Side-chain substitutions in a nanobody against a bacterial YcgL domain

The starting design was a 126-residue nanobody (VHH) that sat against its target mainly through CDR2, CDR3 and part of its framework. The target was the bacterial YcgL domain-containing protein CSA09_01350. All structures and outcomes described here are computed predictions, and none was tested by experiment.

Target sequence: MQCTVYKSTKKQDAYIYIAIKDDFSCVPESLLKLFGEPVHVMDLDLQPERKLAQEKTAEVLQNLGEQGWHLQMPRENNWGMIKH

Starting nanobody: QVQLVESGGGPVEAGGSLRLSCAASGRTFERYNMAWFRQAPGKEREFLSVLNAKTGRSSIADSVKGRFTMSRDPAKITVYLQMNGLKPEDTAVYYCAALDTVAARKSSGGRPKYDWGQGTQVTVSS

Predicted structure:
């Protein structure tokens, strides 16, 4: 599935995937306020088996197909046993 | 709310072409992102294409790129899916869907969902 990835200007390491390049018309206004001005990162052809082929790829494809966008927040390494 | 009526499905021989139509009613067409999906028996629903009805900008799934084209008629409240080089594996129920972009932008926690048509059957024989 073709999509475009943008980086958040307000949240470090946050990204949004958009189904129609440069078209944020289906993204909640409240989300965009928190995300800030999107900065283009890359155009992406997202295949179900692409690279790591994890459930995250399947989730991105599902959200793109159901709502037209997918928000990727920075992952916190949280093993429970090594928390500071 | 928008009501969607698909048409243009039916039987077709392999290598043939069909043009699916989706007429939208009840609301201003330009506020929607319009999409095509399909679902073959025993499979999950597959995204094919999405188009912004106001701008005509679109995206299409790689699995059908080069064979299928989504378009709109600005003079009508209609989007199309032109399907060329049809194969037996294209046999499915094809759905038109609409996402209200005004409602999506105003949402504060819920995910706005597509409104769905009833579907039109496409059957490709070899």
């Amino acid at each position: 599935m073709q999509c475009t990835v943008y980086k958040s200007t307000k949240k470090q390491d946050a990204y949004i995937y958009i189904a129609i390049k440069d078209d944020f018309s289906c993204v909640p206004e409240s989300l965009l306020k928190l995300f800030g001005e999107p900065v283009h990162v890359m155009d992406l052809d997202l295949q179900p088996e692409r690279k790591l082929a994890q459930e995250k790829t399947a989730e991105v494809l599902q959200n793109l197909g159901e709502q037209g966008w997918h928000l990727q927040m920075p992952r916190e390494n949280n093993w429970g046993m090594i928390k500071h | 709310q928008v009501q969607l009526v698909e048409s243009g499905g039916g039987p077709v021989e392999a290598g043939g072409s069909l043009r699916l139509s989706c007429a939208a009613s009840g609301r201003t067409f330009e506020r929607y992102n319009m999409a095509w999906f399909r679902q073959a028996p025993g499979k999950e629903r597959e995204f094919l294409s999405v188009l912004n009805a106001k701008t005509g900008r679109s995206s299409i799934a790689d699995s059908v790129k080069g064979r299928f084209t989504m378009s709109r008629d600005p003079a009508k409240i209609t989007v199309y899916l032109q399907m060329n080089g049809l194969k037996p594996e294209d046999t499915a129920v094809y759905y038109c869907a609409a996402l209200d972009t005004v409602a999506a932008r105003k949402s504060s926690g819920g995910r706005p969902k597509y409104d769905w048509g009833q579907g039109t059957q496409v059957t490709v024989s070899s």

Residues are numbered sequentially along each chain, not by an antibody scheme. CDR2 lay along the target loop from Ala19 to Ser25. CDR3 reached from target Ser25, Cys26 and Glu29 to the target helix bearing Asn63, Glu66 and Gln67. The binder's framework residues Phe37 and Phe47 rested against target Gly65.

1. The first mutant combined L99R and S107V in CDR3. Leu99 had rested against target Gln67, while Ser107 only grazed target Pro28 and Ser30. Owing to these substitutions, the complex was predicted to strengthen, and the mutant became the incumbent, the design on which further changes were made. Arg99 kept the old contact, reached target Cys26 and hydrogen-bonded to the backbone of target Glu66, while binder Tyr114 gained a bond to the backbone of target Gly65. Val107 stayed peripheral. Arginine's reach and hydrogen-bond donors offered a plausible explanation, although neither substitution was tried alone.

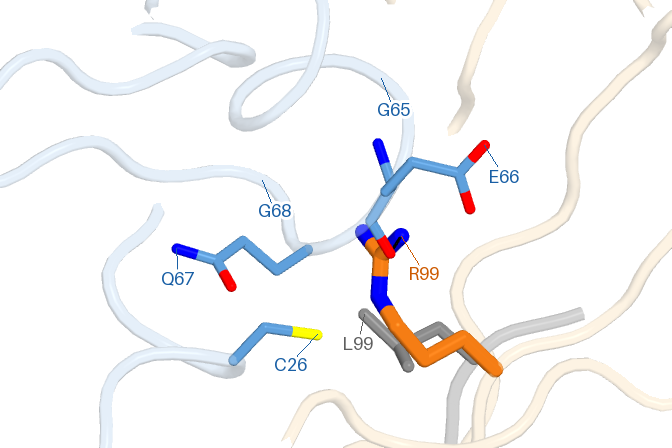
L99R near target Cys26, Glu66 and Gln67, with the old side chain in gray, the new one in orange and target residues in blue. In every panel, a dashed line is a polar contact in that particular model; the description keeps to bonds found in a majority of the models.

2. V50F and R99Y replaced a CDR2 valine touching target Ile20 and the newly installed arginine. Their predicted effect on binding was strongly negative, and the incumbent stayed. No reliable binding arrangement emerged, perhaps because one or both aromatic rings were too bulky.

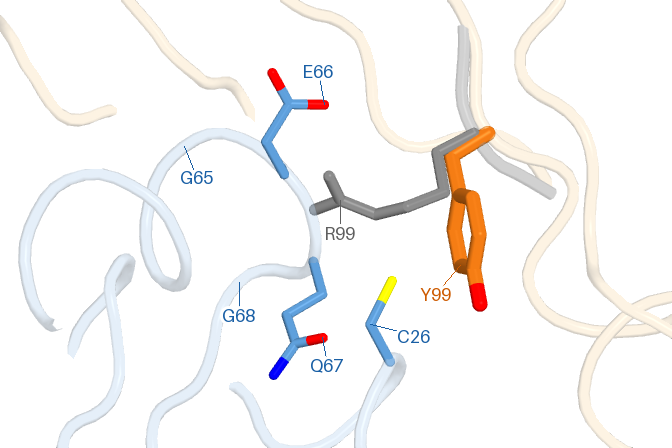
R99Y laid onto the earlier design's pose, near target Cys26, Glu66 and Gln67.

3. R99E and R105H altered Arg99, which spanned target Cys26 and Glu66, and Arg105, which bonded to the backbone of target Ser25 and formed a salt bridge with target Glu29. The computed verdict on binding was highly unfavorable. The mutant could not be placed with confidence. Trading two positive side chains for an acid and a mostly neutral ring probably suited this acidic surface poorly.

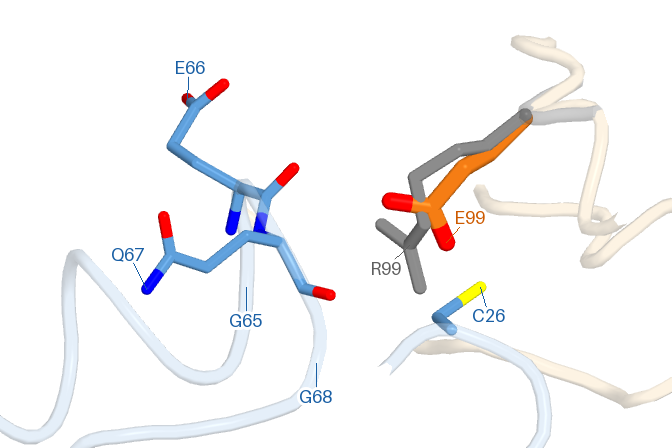
R99E superimposed on the earlier pose, beside target Cys26, Glu66 and Gln67.

4. R99M, A104V and V107L changed the same Arg99, an alanine against target Cys26 and a valine skimming target Pro28. For this mutant, modelled binding deteriorated, and it was set aside. Val104 and Leu107 both settled against target Pro28, but Met99 could not hydrogen-bond to target Glu66, and binder Arg105 lost its bond to target Ser25. The added nonpolar contact apparently did not repay those losses.

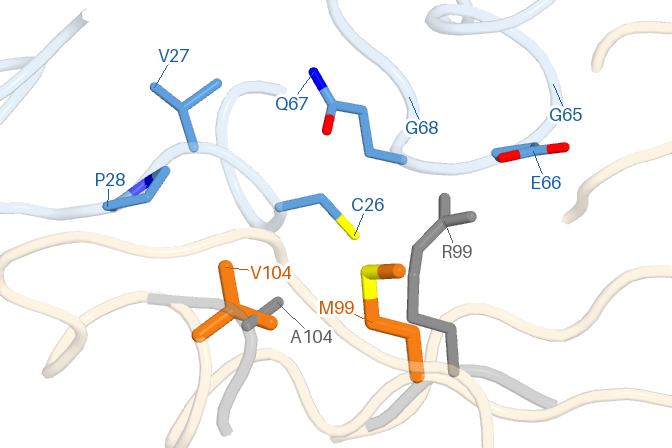
R99M and A104V with target Cys26 to Pro28 and Gly65 to Gly68.

5. N52T, R105E and Y114G replaced Asn52, bonded to target Asp23; Arg105, paired with target Glu29; and Tyr114, lying on target Glu66. Predicted binding afterwards was far worse than the incumbent's. With no dependable pose the cause remained uncertain, though both the charge reversal and the missing ring could have contributed.

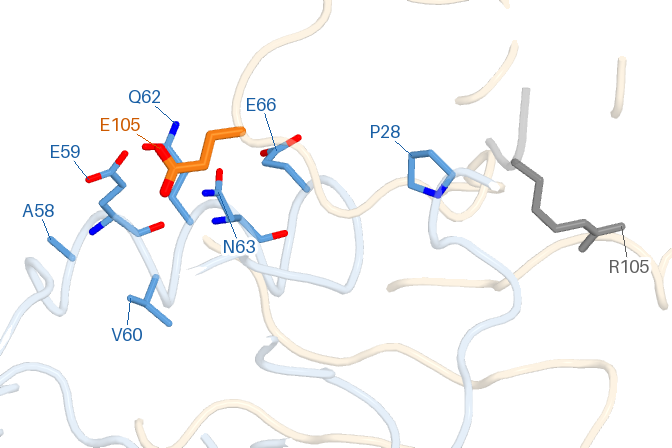
R105E laid onto the earlier pose, with target Pro28, Glu59, Asn63 and Glu66.

6. R57G, S59G and A104S came next. Arg57 had hydrogen-bonded to the target backbone at Lys21, and Ser59 to the target backbone at Gln2 and Ala19, while Ala104 touched target Cys26. The expected strength of binding shrank sharply. No convincing complex formed, possibly because the glycines removed those bonds and loosened CDR2.

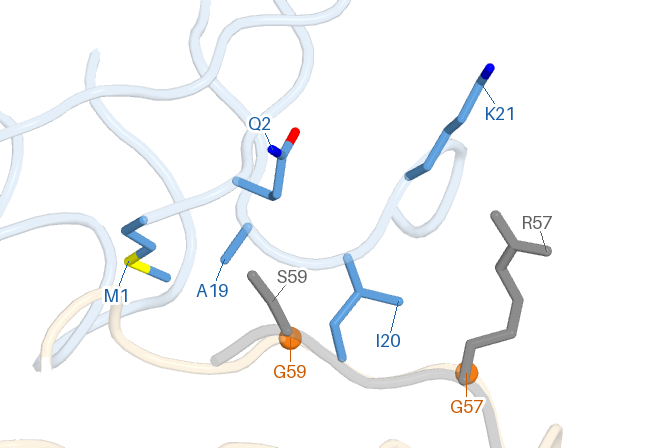
S59G and R57G near target Gln2, Ala19 and Lys21.

7. N33D, R57L and S59T changed a CDR1 asparagine touching target Cys26 and the same two backbone-binding residues of CDR2. Owing to this combination, the modelled complex weakened greatly, leaving no trustworthy pose. Leucine's side chain cannot hydrogen-bond, threonine adds a branch, and aspartate might have repelled target Asp23, but these effects could not be separated.

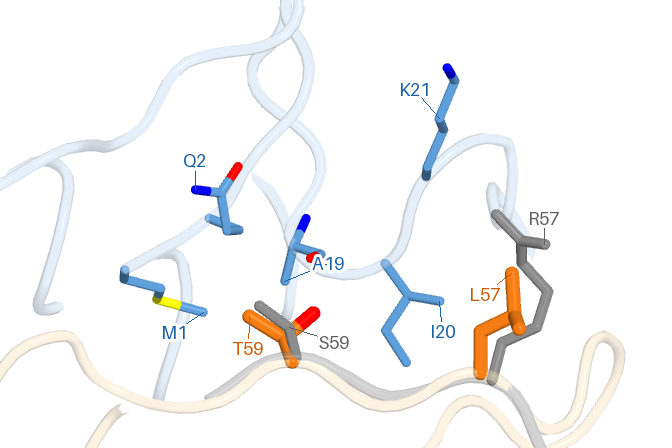
S59T and R57L overlaid on the earlier pose, near target Gln2, Ala19 and Lys21.

8. S59L alone replaced the serine bonded to the backbone of target Gln2 and Ala19. Its computed effect on binding was severely negative, and the incumbent again stood. Although no pose was dependable, the single change suggested that this site needed serine's small size, its hydroxyl, or both.

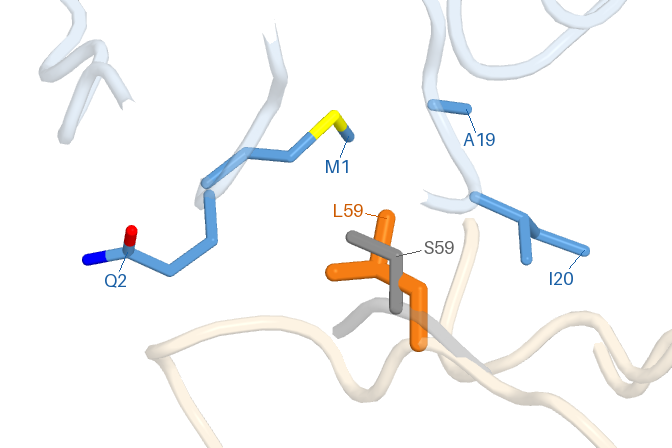
S59L beside target Met1, Gln2, Ala19 and Ile20.

9. Y114R replaced the CDR3 tyrosine that lay on target Glu66 and bonded to the backbone of target Gly65. The predicted verdict on binding was favorable, and this mutant became the incumbent. Arg114 hydrogen-bonded to the backbones of both target residues, although binder Arg99 lost contact with target Gln67. A guanidinium group, with its several donors, probably served the carbonyls at this helix end better than one hydroxyl had.

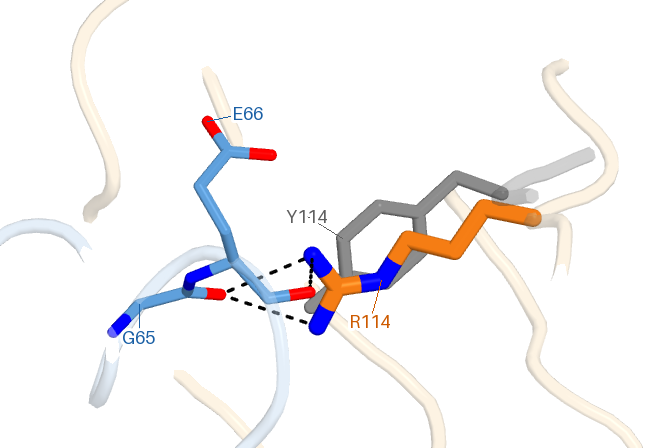
Y114R with target Gly65 and Glu66.

10. N33H, R57Q and P112S changed Asn33, against target Cys26; Arg57, bonded to the backbone of target Lys21; and Pro112, a CDR3 residue without lasting target contact. For this mutant, computed binding improved, and all three substitutions were carried forward. His33 added hydrogen bonds to target Asp23 and Ser25. Gln57 retained the backbone bond and leaned on target Ile20, while Ser112 remained uninvolved. Fuller engagement of the target loop was the likely reason, but no substitution could be credited individually.

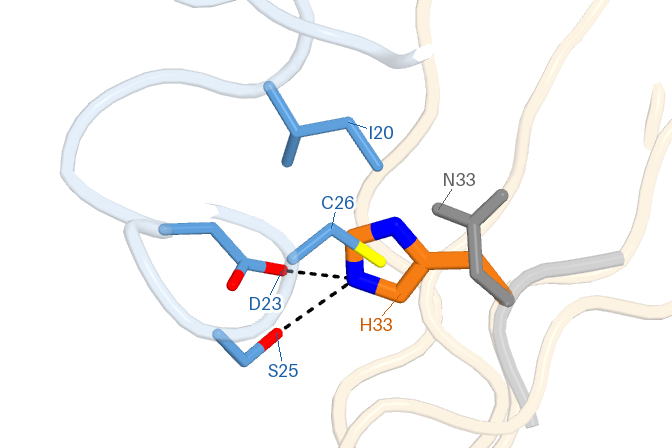
N33H among target Ile20, Asp23, Ser25 and Cys26.

11. N52S, V102A and A103E altered the asparagine bonded to target Asp23 and two CDR3 residues lacking steady contacts. Predicted binding was on par with that of the incumbent, which was retained. Ser52 lost the hydrogen bond, and binder Ser59 lost its bond to target Ala19. Binder Arg99 and Thr101 also left target Cys26, but a new contact between binder His33 and target Ile20 may have partly compensated.

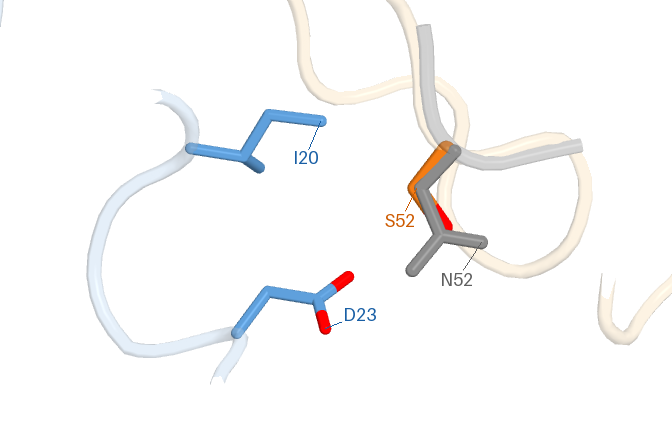
N52S near target Ile20 and Asp23.

12. L51E and R105G replaced a CDR2 leucine that only brushed target Ile20 and the arginine lying along target Ser25 and Glu29. The modelled strength of binding fell steeply, and no clear pose remained. Loss of the arginine's contacts was one possible cause; disturbance of the nanobody fold by a charge at the usually inward-facing position 51 was another.

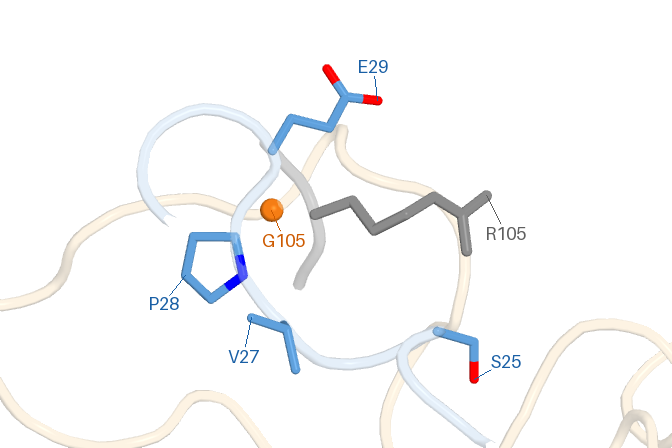
R105G laid onto the earlier pose, beside target Ser25, Pro28 and Glu29.

13. V50I, A104G and R105E changed residues touching target Ile20, Cys26 and Glu29, respectively. Owing to these substitutions, the complex was predicted to weaken greatly. Its geometry was unresolved, but repulsion between binder Glu105 and target Glu29 may have compounded the loss of arginine's packing and hydrogen bond.

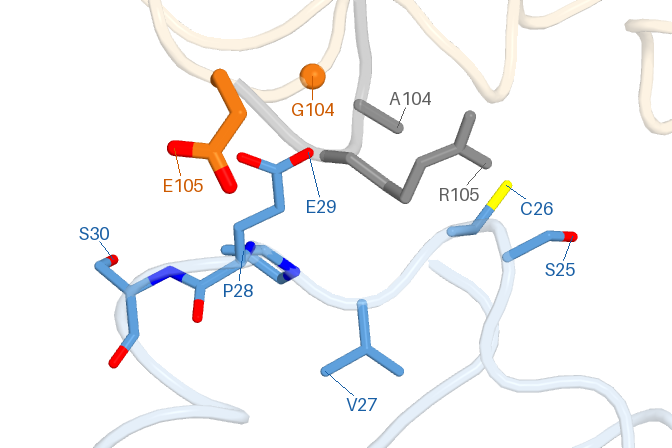
R105E and A104G superimposed on the earlier pose, with target Ser25 to Ser30.

14. R99P replaced the arginine that touched target Cys26 and bonded to the backbone of target Glu66. The expected effect on binding was strongly negative, and the nanobody found no reliable placement. Proline cannot donate that hydrogen bond and may also have distorted the base of CDR3.

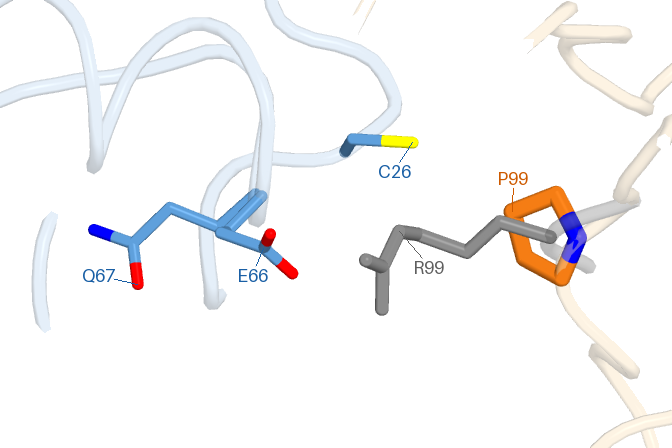
R99P overlaid on the earlier pose, near target Cys26, Glu66 and Gln67.

15. Q57S and R114K changed Gln57, which engaged target Ile20 and Lys21, and Arg114, bonded to the backbone of target Gly65 and Glu66. The computed verdict on binding was unfavorable. Ser57 lost its hydrogen bond and scarcely reached target Ile20. Lys114 kept the bond to target Glu66 and added a salt bridge there, but released target Gly65. The new charge pair seemingly did not offset the lost contacts.

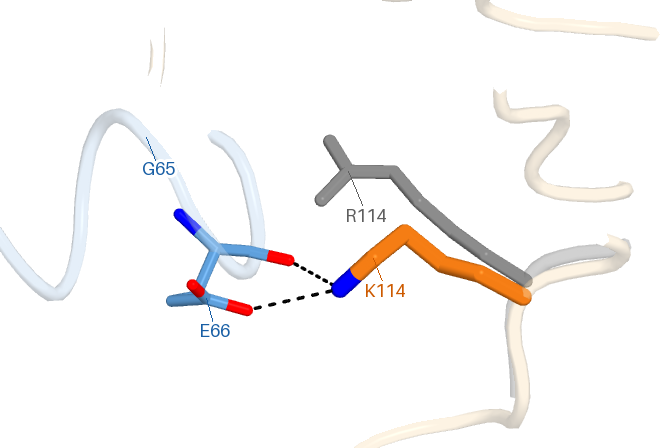
R114K with target Gly65 and Glu66.

16. Q57A, T101N and R111S altered the same Gln57; Thr101, against target Ser25 and Cys26; and Arg111, hydrogen-bonded to target Asn63 and Gln67. Predicted binding was far worse than that of the incumbent. Asn101 gained a bond to target Ser25, but Ala57 and Ser111 made only glancing contact. The shorter side chains probably loosened the hold on both the target loop and the helix.

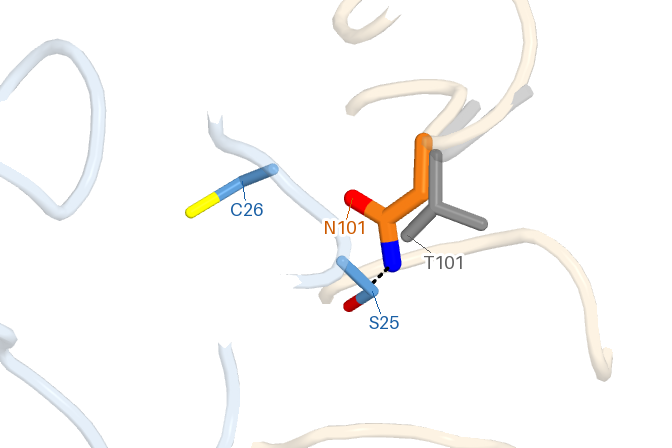
T101N beside target Ser25 and Cys26.

17. N52S, now by itself, replaced the asparagine bonded to target Asp23. For this mutant, modelled binding persisted essentially unchanged, and the incumbent stayed. The bond again disappeared while binder His33 gained contact with target Ile20, suggesting that it was dispensable or readily compensated.

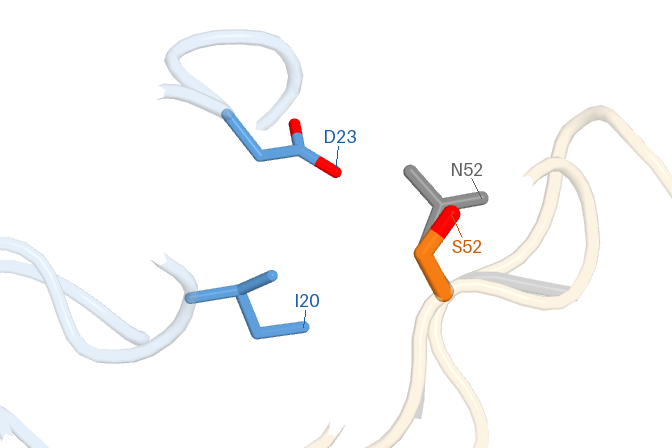
N52S with target Ile20 and Asp23.

18. V102A and A103E changed only the two CDR3 residues without steady target contacts. The predicted strength of binding stayed about the same, and the pair was not adopted. Neither new side chain engaged the target, which probably explained the tolerance.

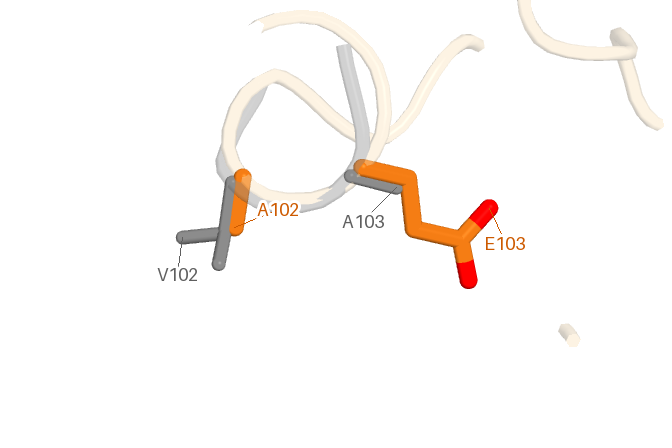
V102A and A103E, with no target residue close enough to be drawn.

The best design overall was mutant 10, carrying N33H, R57Q, L99R, S107V, P112S and Y114R. It was predicted to bind far better than the starting nanobody, and its interface was modelled with confidence.

Final nanobody: QVQLVESGGGPVEAGGSLRLSCAASGRTFERYHMAWFRQAPGKEREFLSVLNAKTGQSSIADSVKGRFTMSRDPAKITVYLQMNGLKPEDTAVYYCAARDTVAARKVSGGRSKRDWGQGTQVTVSS

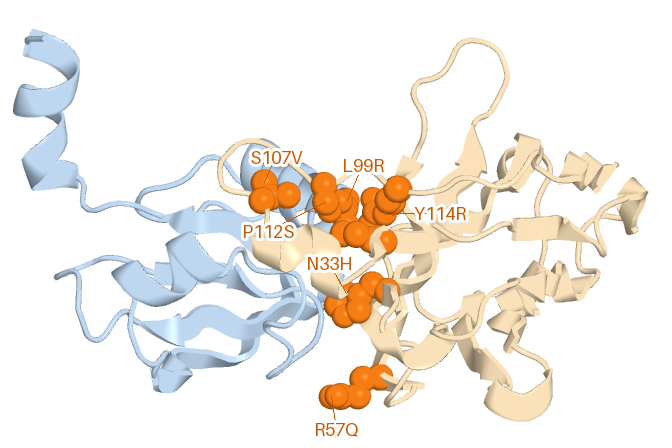
The whole final complex, with the target in pale blue, the binder in pale orange and side chains that differ from the start as orange spheres.

Against this target, the predictions favored hydrogen-bond donors able to reach exposed backbone. At the target helix, they favored binder arginines at 99 and 114 for the backbone around target Gly65 and Glu66, and at 111 for target Asn63 and Gln67. Along the target loop, they favored binder His33, Gln57, a small hydroxyl-bearing Ser59 and Arg105, with compact Val50, Thr101 and Ala104 against target Ile20 or Cys26. Single substitutions supported the preferences at binder positions 59, 99 and 114; the others rested on combined changes. Binder positions 52, 102 and 103 tolerated the replacements tried. The predictions argued against bulk at 59 and proline at 99 and, less directly, against aromatic rings at 50 and 99, acids in place of the interface arginines, and shortening side chains until they no longer reached their partners.